# Notes on a two-helix minibinder for a DUF2087 domain-containing protein

The target was a DUF2087 domain-containing protein from Burkholderiaceae; the sequence used may be a single domain of it.

Target sequence: MSDRQLETDLTIEKIATAFAPDAHYTESEISKICQLFTTDYARLRRYLVDRGVLQRQNNVYRRVLSP

The binder was a 94-residue minibinder.

Starting binder sequence: MEEEEEEEEEEEKEILKDLADHLVKNLNKLIAEEGLGIEGVKVEIDKDGNIYIFFRDKDGVDRRASFAEFIALLKKERKEAIEEERRRRRRRRQ

Modelled complex:
Amino acid sequence: MSDRQLETDLTIEKIATAFAPDAHYTESEISKICQLFTTDYARLRRYLVDRGVLQRQNNVYRRVLSP
Amino acid sequence: MEEEEEEEEEEEKEILKDLADHLVKNLNKLIAEEGLGIEGVKVEIDKDGNIYIFFRDKDGVDRRASFAEFIALLKKERKEAIEEERRRRRRRRQ
């Protein structure tokens, strides 16, 4: 998938469904999930944090639930 | 107005199809690399945009899971494989 496709709201929404609510993931686990969509998985992982889909704390990632 | 909305829906269907194709390819690759015994992974996205994974489990049973459920299954299967190897090591010591 192109970087432009990956950055659409639609695509980000679908990627977010890979993560269970309140589940915790290591960076390796997040990277493996991101690799399902792109070879540039580190960029996607950072984008998911920047967009507020994931929250990173002490090298642990968790899915952010909307209020 | 309606014509523009219809074009956006067709574009979205193309994006979702491309997403599903990437998921099928990369999930099967990941499963093969990890040796999990899961086969025949197919990805479908329903009318409401929900992702479902269809697969044959290691016991040969055809199953369906949501995307998050399938990811959790892969994590569990890896953990169980590690645990089985530990049990085999203990038995060999006896």

The structures were computed models, and every effect on binding was likewise read from a structure prediction model's scoring of the interface; nothing was measured.

The site posed a mixed chemical problem. Target Leu6, Leu10, Ala18, Ile33, Leu36 and Phe37 offered nonpolar surface, but Lys14, Glu29 and Lys32 set charges among them. A binder had to cover the first group without leaving the second poorly matched.

The starting model met the site with two helices and a strand. In helix 1, Ile15, Leu16, Leu19, Leu23 and Leu27 lay against nonpolar target residues, while the Asn26 side chain hydrogen-bonded to the backbone of target Leu36. In helix 2, Phe67 sat among target Thr17, Ala18 and Phe37, Ile71 touched target Ala18 and Ile33, and Lys75 paired with target Glu29. Strand 2 contributed a hydrogen bond from the Gly49 backbone to target Lys14. This design was the first template.

## 1. p.Leu73Ala

This substitution shortened a helix 2 side chain that had no lasting contact with the target. Following p.Leu73Ala, the binder–target complex showed impaired predicted binding, and the template was kept. Ala73 made no target contact either. Elsewhere, the binder's His22 moved from target Met1 to Phe37. The contacts did not explain the loss; the missing bulk may have weakened packing within the binder itself.

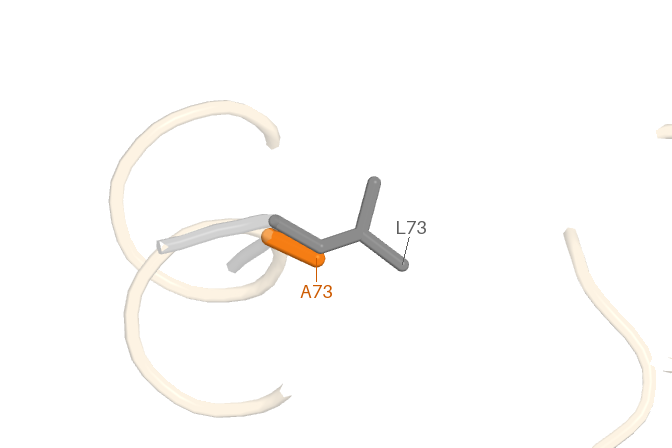
Close-up of p.Leu73Ala, with the old side chain in gray and the new one in orange; no target residue (blue) is close enough to be drawn. These views use one predicted model apiece and draw its polar contacts as dashes; the text counts only contacts that most of the models share.

## 2. p.Leu19Tyr

Leu19, in helix 1, touched target Met1, Lys14 and Phe37. Within the binder, the p.Leu19Tyr change decreased its predicted affinity for the target, so the template stayed. Tyr19 kept all three contacts, added target Thr11 and Ile15, and hydrogen-bonded through its side chain to the Ile15 backbone. More contacts had not meant a better prediction. Perhaps the larger, more polar ring suited this spot less well than leucine.

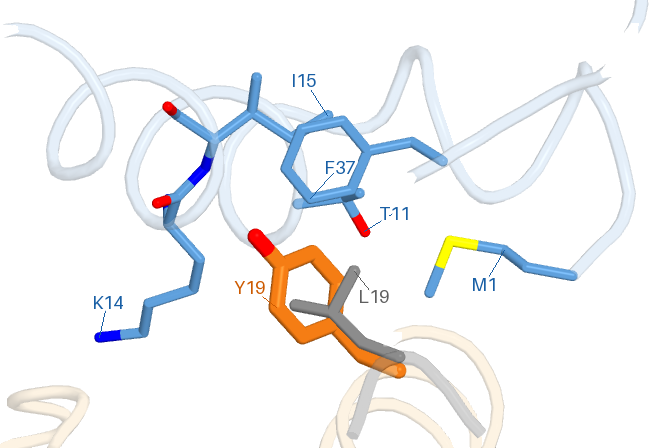
Close-up of p.Leu19Tyr with target Met1, Thr11, Lys14, Ile15 and Phe37.

## 3. p.Lys75Met

Here a charged helix 2 side chain, salt-bridged to target Glu29, was exchanged for a nonpolar one. For the p.Lys75Met variant, the interface with the target was predicted to bind better, and this mutant became the template. Met75 gave up the salt bridge but still touched Glu29 and gained target Ile33. The likely benefit was nonpolar contact with that isoleucine. His22 again shifted its hydrogen bond to the Phe37 backbone, as it had in the Leu73 mutant, so that shift did not track with the outcome.

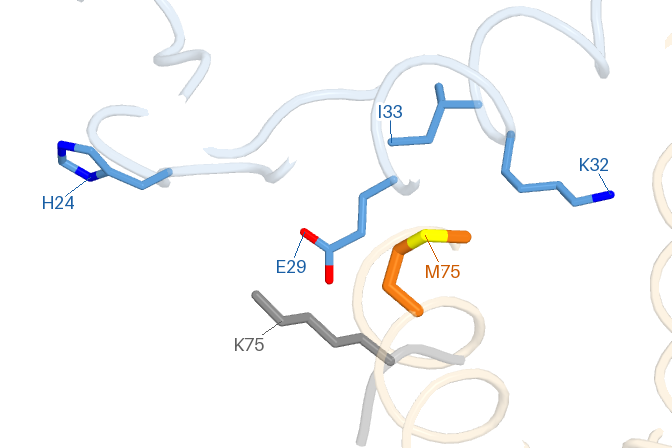
Close-up of p.Lys75Met with target His24, Glu29, Lys32 and Ile33.

## 4. p.Phe67Met/p.Ala68Val/p.Lys79Arg

Three helix 2 substitutions were made together. p.Phe67Met/p.Ala68Val/p.Lys79Arg: predicted binding held about steady against the template, which was retained. Met67 still reached target Ala18 and Phe37 and also touched Thr17. Val68 kept the backbone hydrogen bond to Thr17 and added contact with target Ala20. Arg79 formed a salt bridge with target Glu29, which Lys79 had only grazed. These apparent gains brought no clear net benefit; one substitution may have offset another, but the combination could not show which.

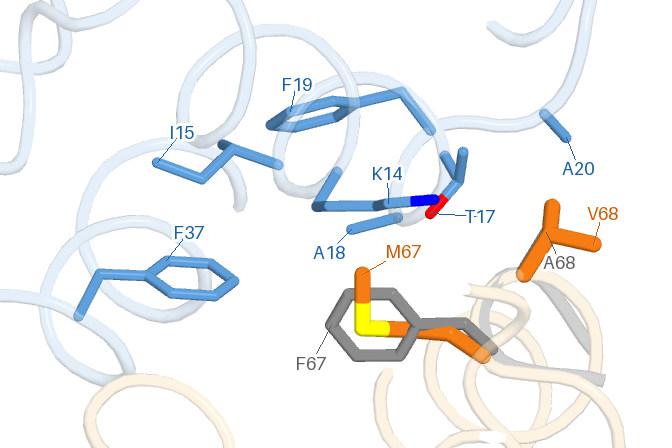
Close-up of p.Phe67Met and p.Ala68Val with target Lys14, Ile15, Thr17, Ala18, Phe19, Ala20 and Phe37.

## 5. p.Met75His

The methionine now at position 75 was replaced by histidine. The model said p.Met75His weakened the interface with the target, and the template was unchanged. His75 stayed near target Glu29 but lost Ile33. Histidine is more polar than methionine, which probably made it a poorer partner for this partly nonpolar spot.

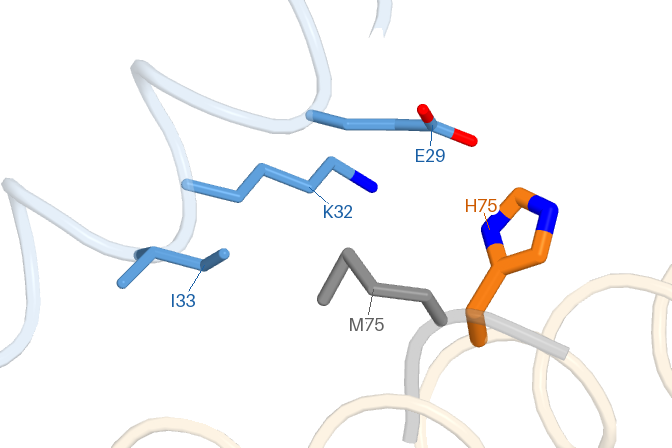
Close-up of p.Met75His with target Glu29, Lys32 and Ile33.

## 6. p.Ala72Leu

Ala72, in helix 2, was too small to make a lasting target contact. Following p.Ala72Leu, the binder–target complex showed improved predicted binding, and the mutant became the new template. Leu72 touched target Ala20 and Tyr25, while the binder's Ile51 lost its contact with Lys14. The added nonpolar surface probably accounted for the gain.

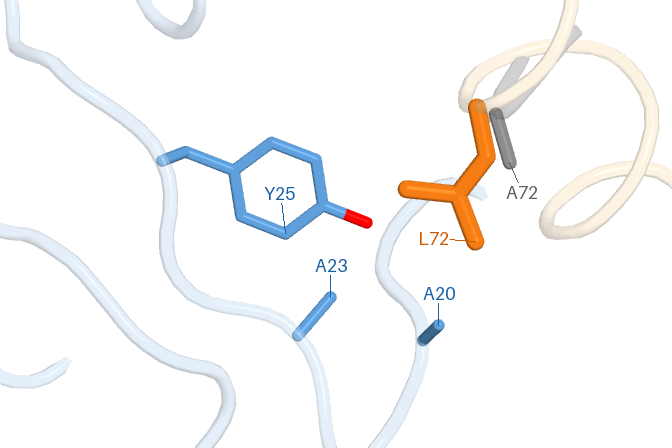
Close-up of p.Ala72Leu with target Ala20, Ala23 and Tyr25.

## 7. p.Asp18Glu

This helix 1 substitution kept the negative charge and lengthened the side chain. Within the binder, the p.Asp18Glu change left its predicted affinity for the target about the same, and the template was retained. Asp18 had only brushed target Gln5; Glu18 hydrogen-bonded to it. One added polar contact, with no change in charge, was apparently worth little here.

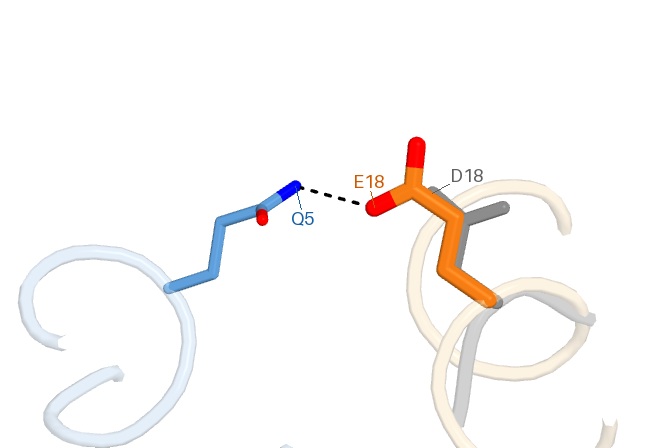
Close-up of p.Asp18Glu with target Gln5.

## 8. p.Glu12Val/p.Leu27Asp/p.Ile71Val

This mutant changed two helix 1 positions and one in helix 2. For the p.Glu12Val/p.Leu27Asp/p.Ile71Val variant, the interface was predicted to bind far worse, so the template stood. In the template, Glu12 lay against target Leu10, Leu27 against Leu36, and Ile71 against Ala18 and Ile33. The mutant's placement was too uncertain for its new contacts to be read. Putting a charged aspartate where leucine had met Leu36 was a plausible cause, though the three changes were never separated.

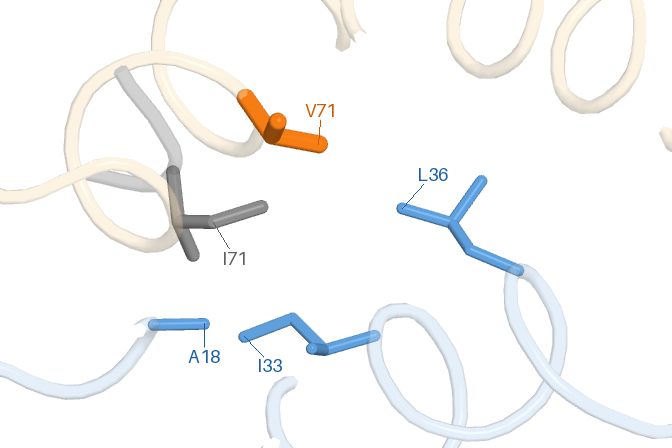
Close-up of p.Ile71Val with target Ala18, Ile33 and Leu36.

## 9. p.Glu12Lys/p.Leu30Ile/p.Phe67Met

Two helix 1 substitutions were combined with a return to methionine at position 67. p.Glu12Lys/p.Leu30Ile/p.Phe67Met: predicted binding deteriorated greatly against the template, which was kept. Lys12 still touched target Leu10, Ile30 gained Leu36, and Met67 held Thr17, Ala18 and Phe37. Leu19 lost Phe37, and both Ala68 and Leu72 lost Ala20. The contact changes did not account for so large a drop, and no single substitution could be blamed.

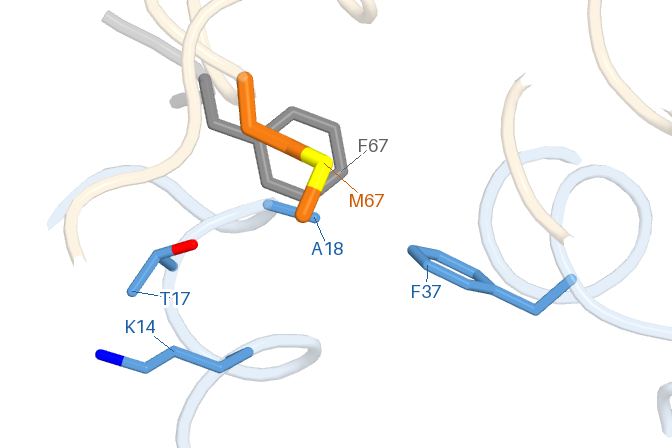
Close-up of p.Phe67Met with target Lys14, Thr17, Ala18 and Phe37.

## 10. p.Glu2Ser/p.Val24Glu/p.Asn50Asp

These substitutions fell in a loop, helix 1 and strand 2. The model said p.Glu2Ser/p.Val24Glu/p.Asn50Asp strengthened the interface with the target, and the triple mutant became the template. Neither Ser2 nor Glu24 made a lasting target contact, and Asp50, like Asn50, only skimmed Lys14. Leu23 regained Leu36, but His22 lost Met1 and Leu72 lost Ala20. A negative charge near Lys14 may have helped, but the contacts left the cause open.

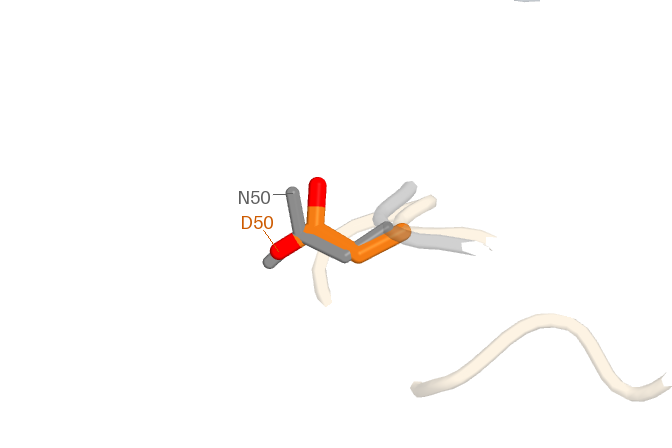
Close-up of p.Asn50Asp; no target residue is close enough to be drawn.

## 11. p.Leu30Tyr/p.Asp48Ile/p.Phe67Met

The changes lay in helix 1, a loop and helix 2. Following p.Leu30Tyr/p.Asp48Ile/p.Phe67Met, the binder–target complex showed impaired predicted binding, and the template was retained. Tyr30 lost the contact Leu30 had made with target Lys32, and Ile48 lost a faint touch on Lys14. Met67 kept its three neighbours. Leu72 lost Tyr25, while Met75 gained it. Swapping acidic Asp48 for a nonpolar residue near Lys14 may have cost something, but the combination isolated nothing.

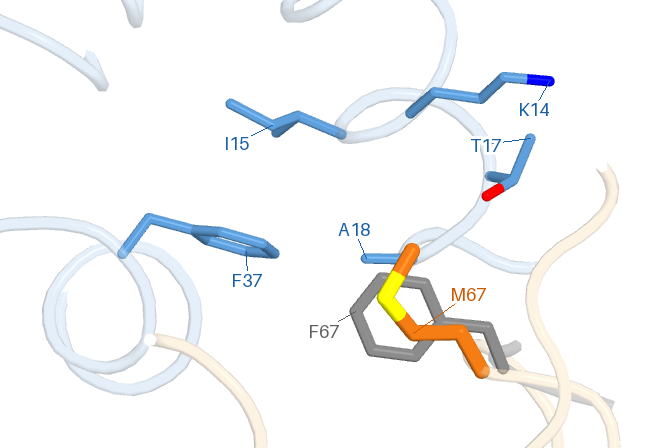
Close-up of p.Phe67Met with target Lys14, Ile15, Thr17, Ala18 and Phe37.

## 12. p.Leu30Gln

Position 30, in helix 1, was now changed alone, from nonpolar to polar. Within the binder, the p.Leu30Gln change did not clearly alter its predicted affinity for the target, so the template stayed. The Gln30 side chain hydrogen-bonded to the Lys32 backbone and touched target Leu36. Meanwhile, Ile71 lost Ala18 and Met75 exchanged Ile33 for Tyr25. The polar gain may have been balanced by these nonpolar losses.

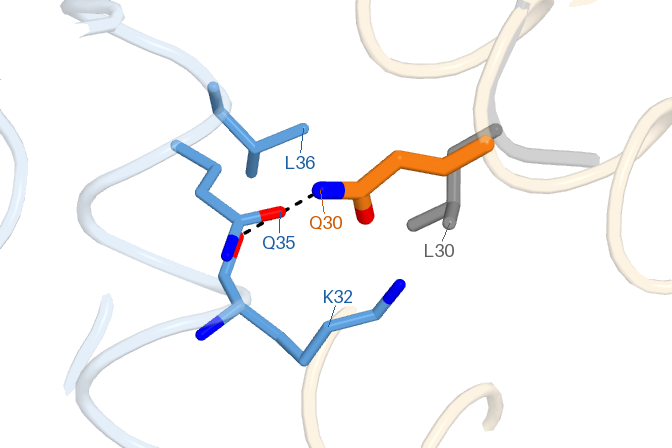
Close-up of p.Leu30Gln with target Lys32, Gln35 and Leu36.

## 13. p.Glu8Arg/p.Ile71Thr/p.Arg92Lys

Of these three helical positions, only 71 met the target. For the p.Glu8Arg/p.Ile71Thr/p.Arg92Lys variant, the interface was predicted to bind about as well as before, and the template was kept. Thr71 still touched target Ala18 and Ile33, and its side chain hydrogen-bonded to the Ala18 backbone. That bond may have made up for the smaller nonpolar surface, although the other two changes clouded the comparison.

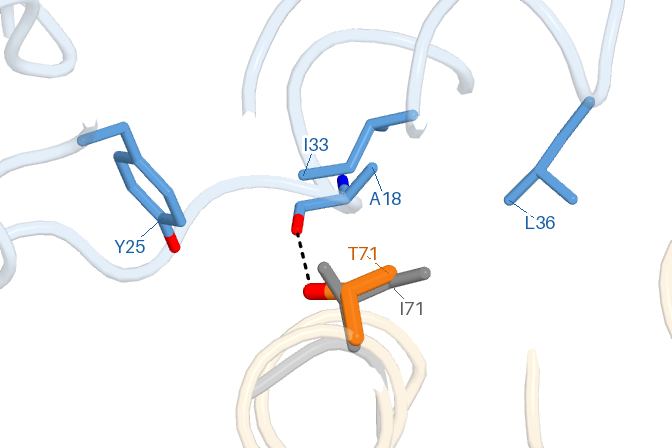
Close-up of p.Ile71Thr with target Ala18, Tyr25, Ile33 and Leu36.

## 14. p.Leu19Lys/p.Leu23Pro/p.Asn26Glu

All three substitutions struck the contact face of helix 1. p.Leu19Lys/p.Leu23Pro/p.Asn26Glu: predicted binding deteriorated greatly against the template, which remained in place. The template's Leu19 touched target Met1, Thr11, Lys14 and Phe37, Leu23 met Leu36 and Phe37, and Asn26 hydrogen-bonded to the Leu36 backbone. No reliable placement was obtained for the mutant, so the fate of those contacts was unknown. Proline commonly disrupts helices and may have contributed, but its share was not isolated.

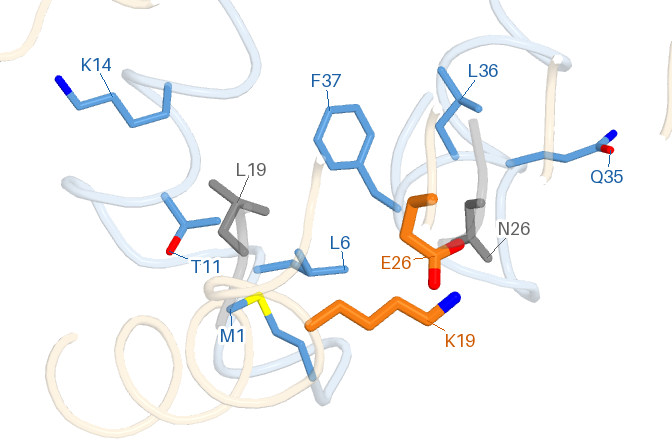
Close-up of p.Leu19Lys and p.Asn26Glu, the variant laid onto the earlier design's pose, with target Met1, Leu6, Thr11, Lys14, Gln35, Leu36 and Phe37.

## 15. p.Phe67Leu

Phe67 was now tested alone, with an aliphatic replacement. The model said p.Phe67Leu weakened the interface with the target, and the template was unchanged. Leu67 kept target Thr17 and Ala18 but lost Phe37; Ile71 also lost Ala18, while Leu72 gained Ala20. Leucine is smaller than phenylalanine and lacks its aromatic ring, which probably explained the lost contact with Phe37.

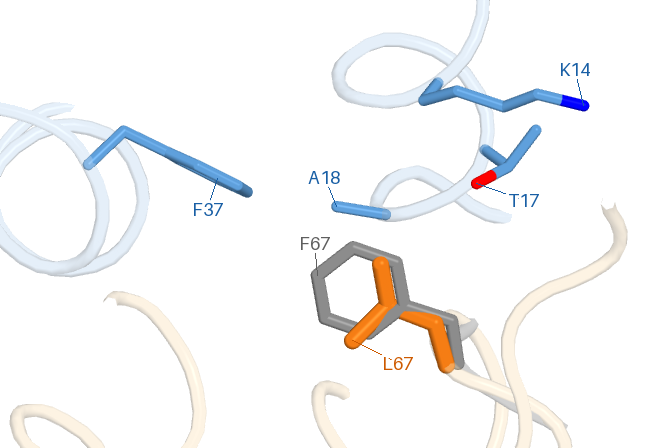
Close-up of p.Phe67Leu with target Lys14, Thr17, Ala18 and Phe37.

## 16. p.Leu23Arg/p.Ala68Ser/p.Arg78Leu

This mutant altered one helix 1 residue and two in helix 2. Following p.Leu23Arg/p.Ala68Ser/p.Arg78Leu, the binder–target complex showed severely impaired predicted binding, and the template was retained. The binder also settled in a different pose. There, Arg23 hydrogen-bonded to the Leu36 backbone, Ser68 to target Asp9, and Leu78 touched Lys32, Ile33 and Leu36. Placing a charge at a formerly nonpolar contact may have contributed, but the shared change of pose prevented any finer assignment.

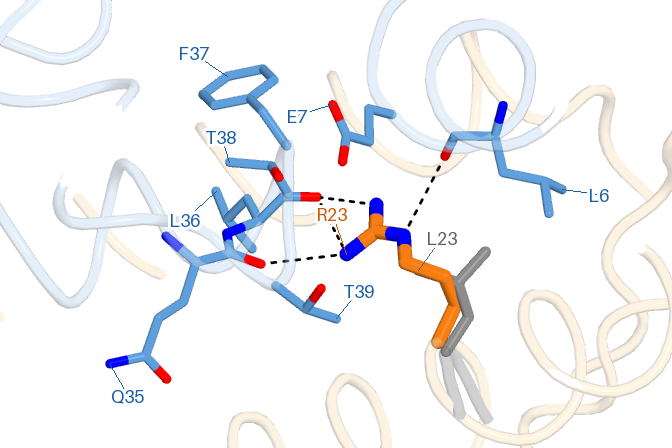
Close-up of p.Leu23Arg, the old binder laid onto the new pose, with target Leu6, Glu7, Gln35, Leu36, Phe37, Thr38 and Thr39.

## 17. p.Leu23Val/p.Gly49Leu/p.Lys79Arg

The substitutions lay in helix 1, strand 2 and helix 2. Within the binder, the p.Leu23Val/p.Gly49Leu/p.Lys79Arg change increased its predicted affinity for the target, and the mutant became the template. Val23 kept Phe37 but lost Leu36. Leu49 preserved the backbone hydrogen bond to Lys14, and Arg79 formed a salt bridge with Glu29. Asp50 and Glu34 now paired with Lys14 and Lys32. Better charge matching was a reasonable explanation, though not one that singled out any substitution.

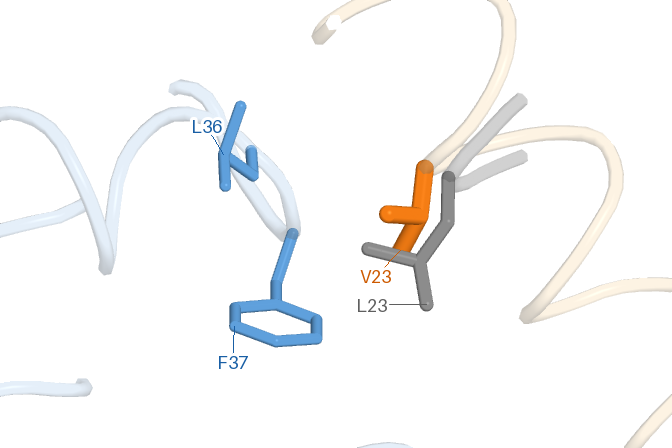
Close-up of p.Leu23Val with target Leu36 and Phe37.

## The final design

The last mutant was the overall best, predicted to bind far better than the starting design. It carried p.Glu2Ser, p.Leu23Val, p.Val24Glu, p.Gly49Leu, p.Asn50Asp, p.Ala72Leu, p.Lys75Met and p.Lys79Arg.

Final binder sequence: MSEEEEEEEEEEKEILKDLADHVEKNLNKLIAEEGLGIEGVKVEIDKDLDIYIFFRDKDGVDRRASFAEFILLLMKERREAIEEERRRRRRRRQ

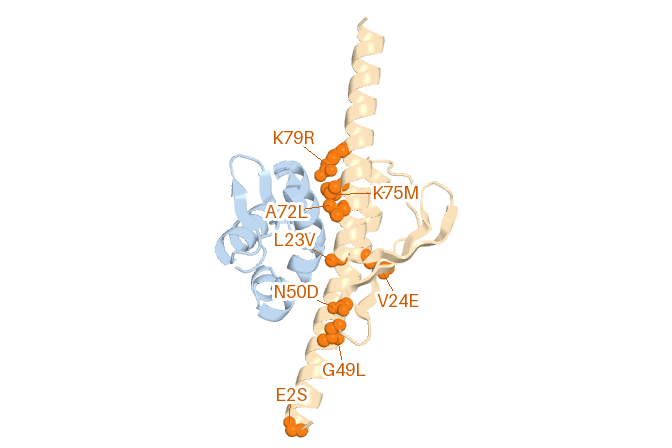
The whole final complex, with the target in pale blue, the binder in pale orange and the side chains that differ from the start as orange spheres.

## What this target wants from a binder

The predictions favored a nonpolar core edged with matched charges. In helix 2, phenylalanine at 67 was preferred to leucine; methionine there appeared only in combinations, with mixed results. Leucine at 72 improved on alanine by reaching Ala20 and Tyr25. Methionine at 75 did better than lysine or histidine, in keeping with its contact with Ile33.

In helix 1, leucine at 19 was favored over tyrosine. Valine at 23 was accepted within an improved combination, whereas arginine and proline there occurred only in mutants that did much worse. Asn26 held the Leu36 backbone throughout the improved designs. Position 30 tolerated glutamine.

At the edges, acidic residues suited Lys14 and Lys32, as Asp50 and Glu34 showed in the final model, and Arg79 suited Glu29. These pairings remain supporting evidence only: Arg79 also appeared in a mutant that gained nothing clear, and Asp50 was never tested alone.

The predictions advise against trimming Leu73, even though it does not touch the target. They also urge caution about putting charges or proline into the nonpolar face of helix 1, though those changes were tested only in combination. Finally, a longer contact list is not enough: Tyr19 gained neighbours and was still predicted to bind worse.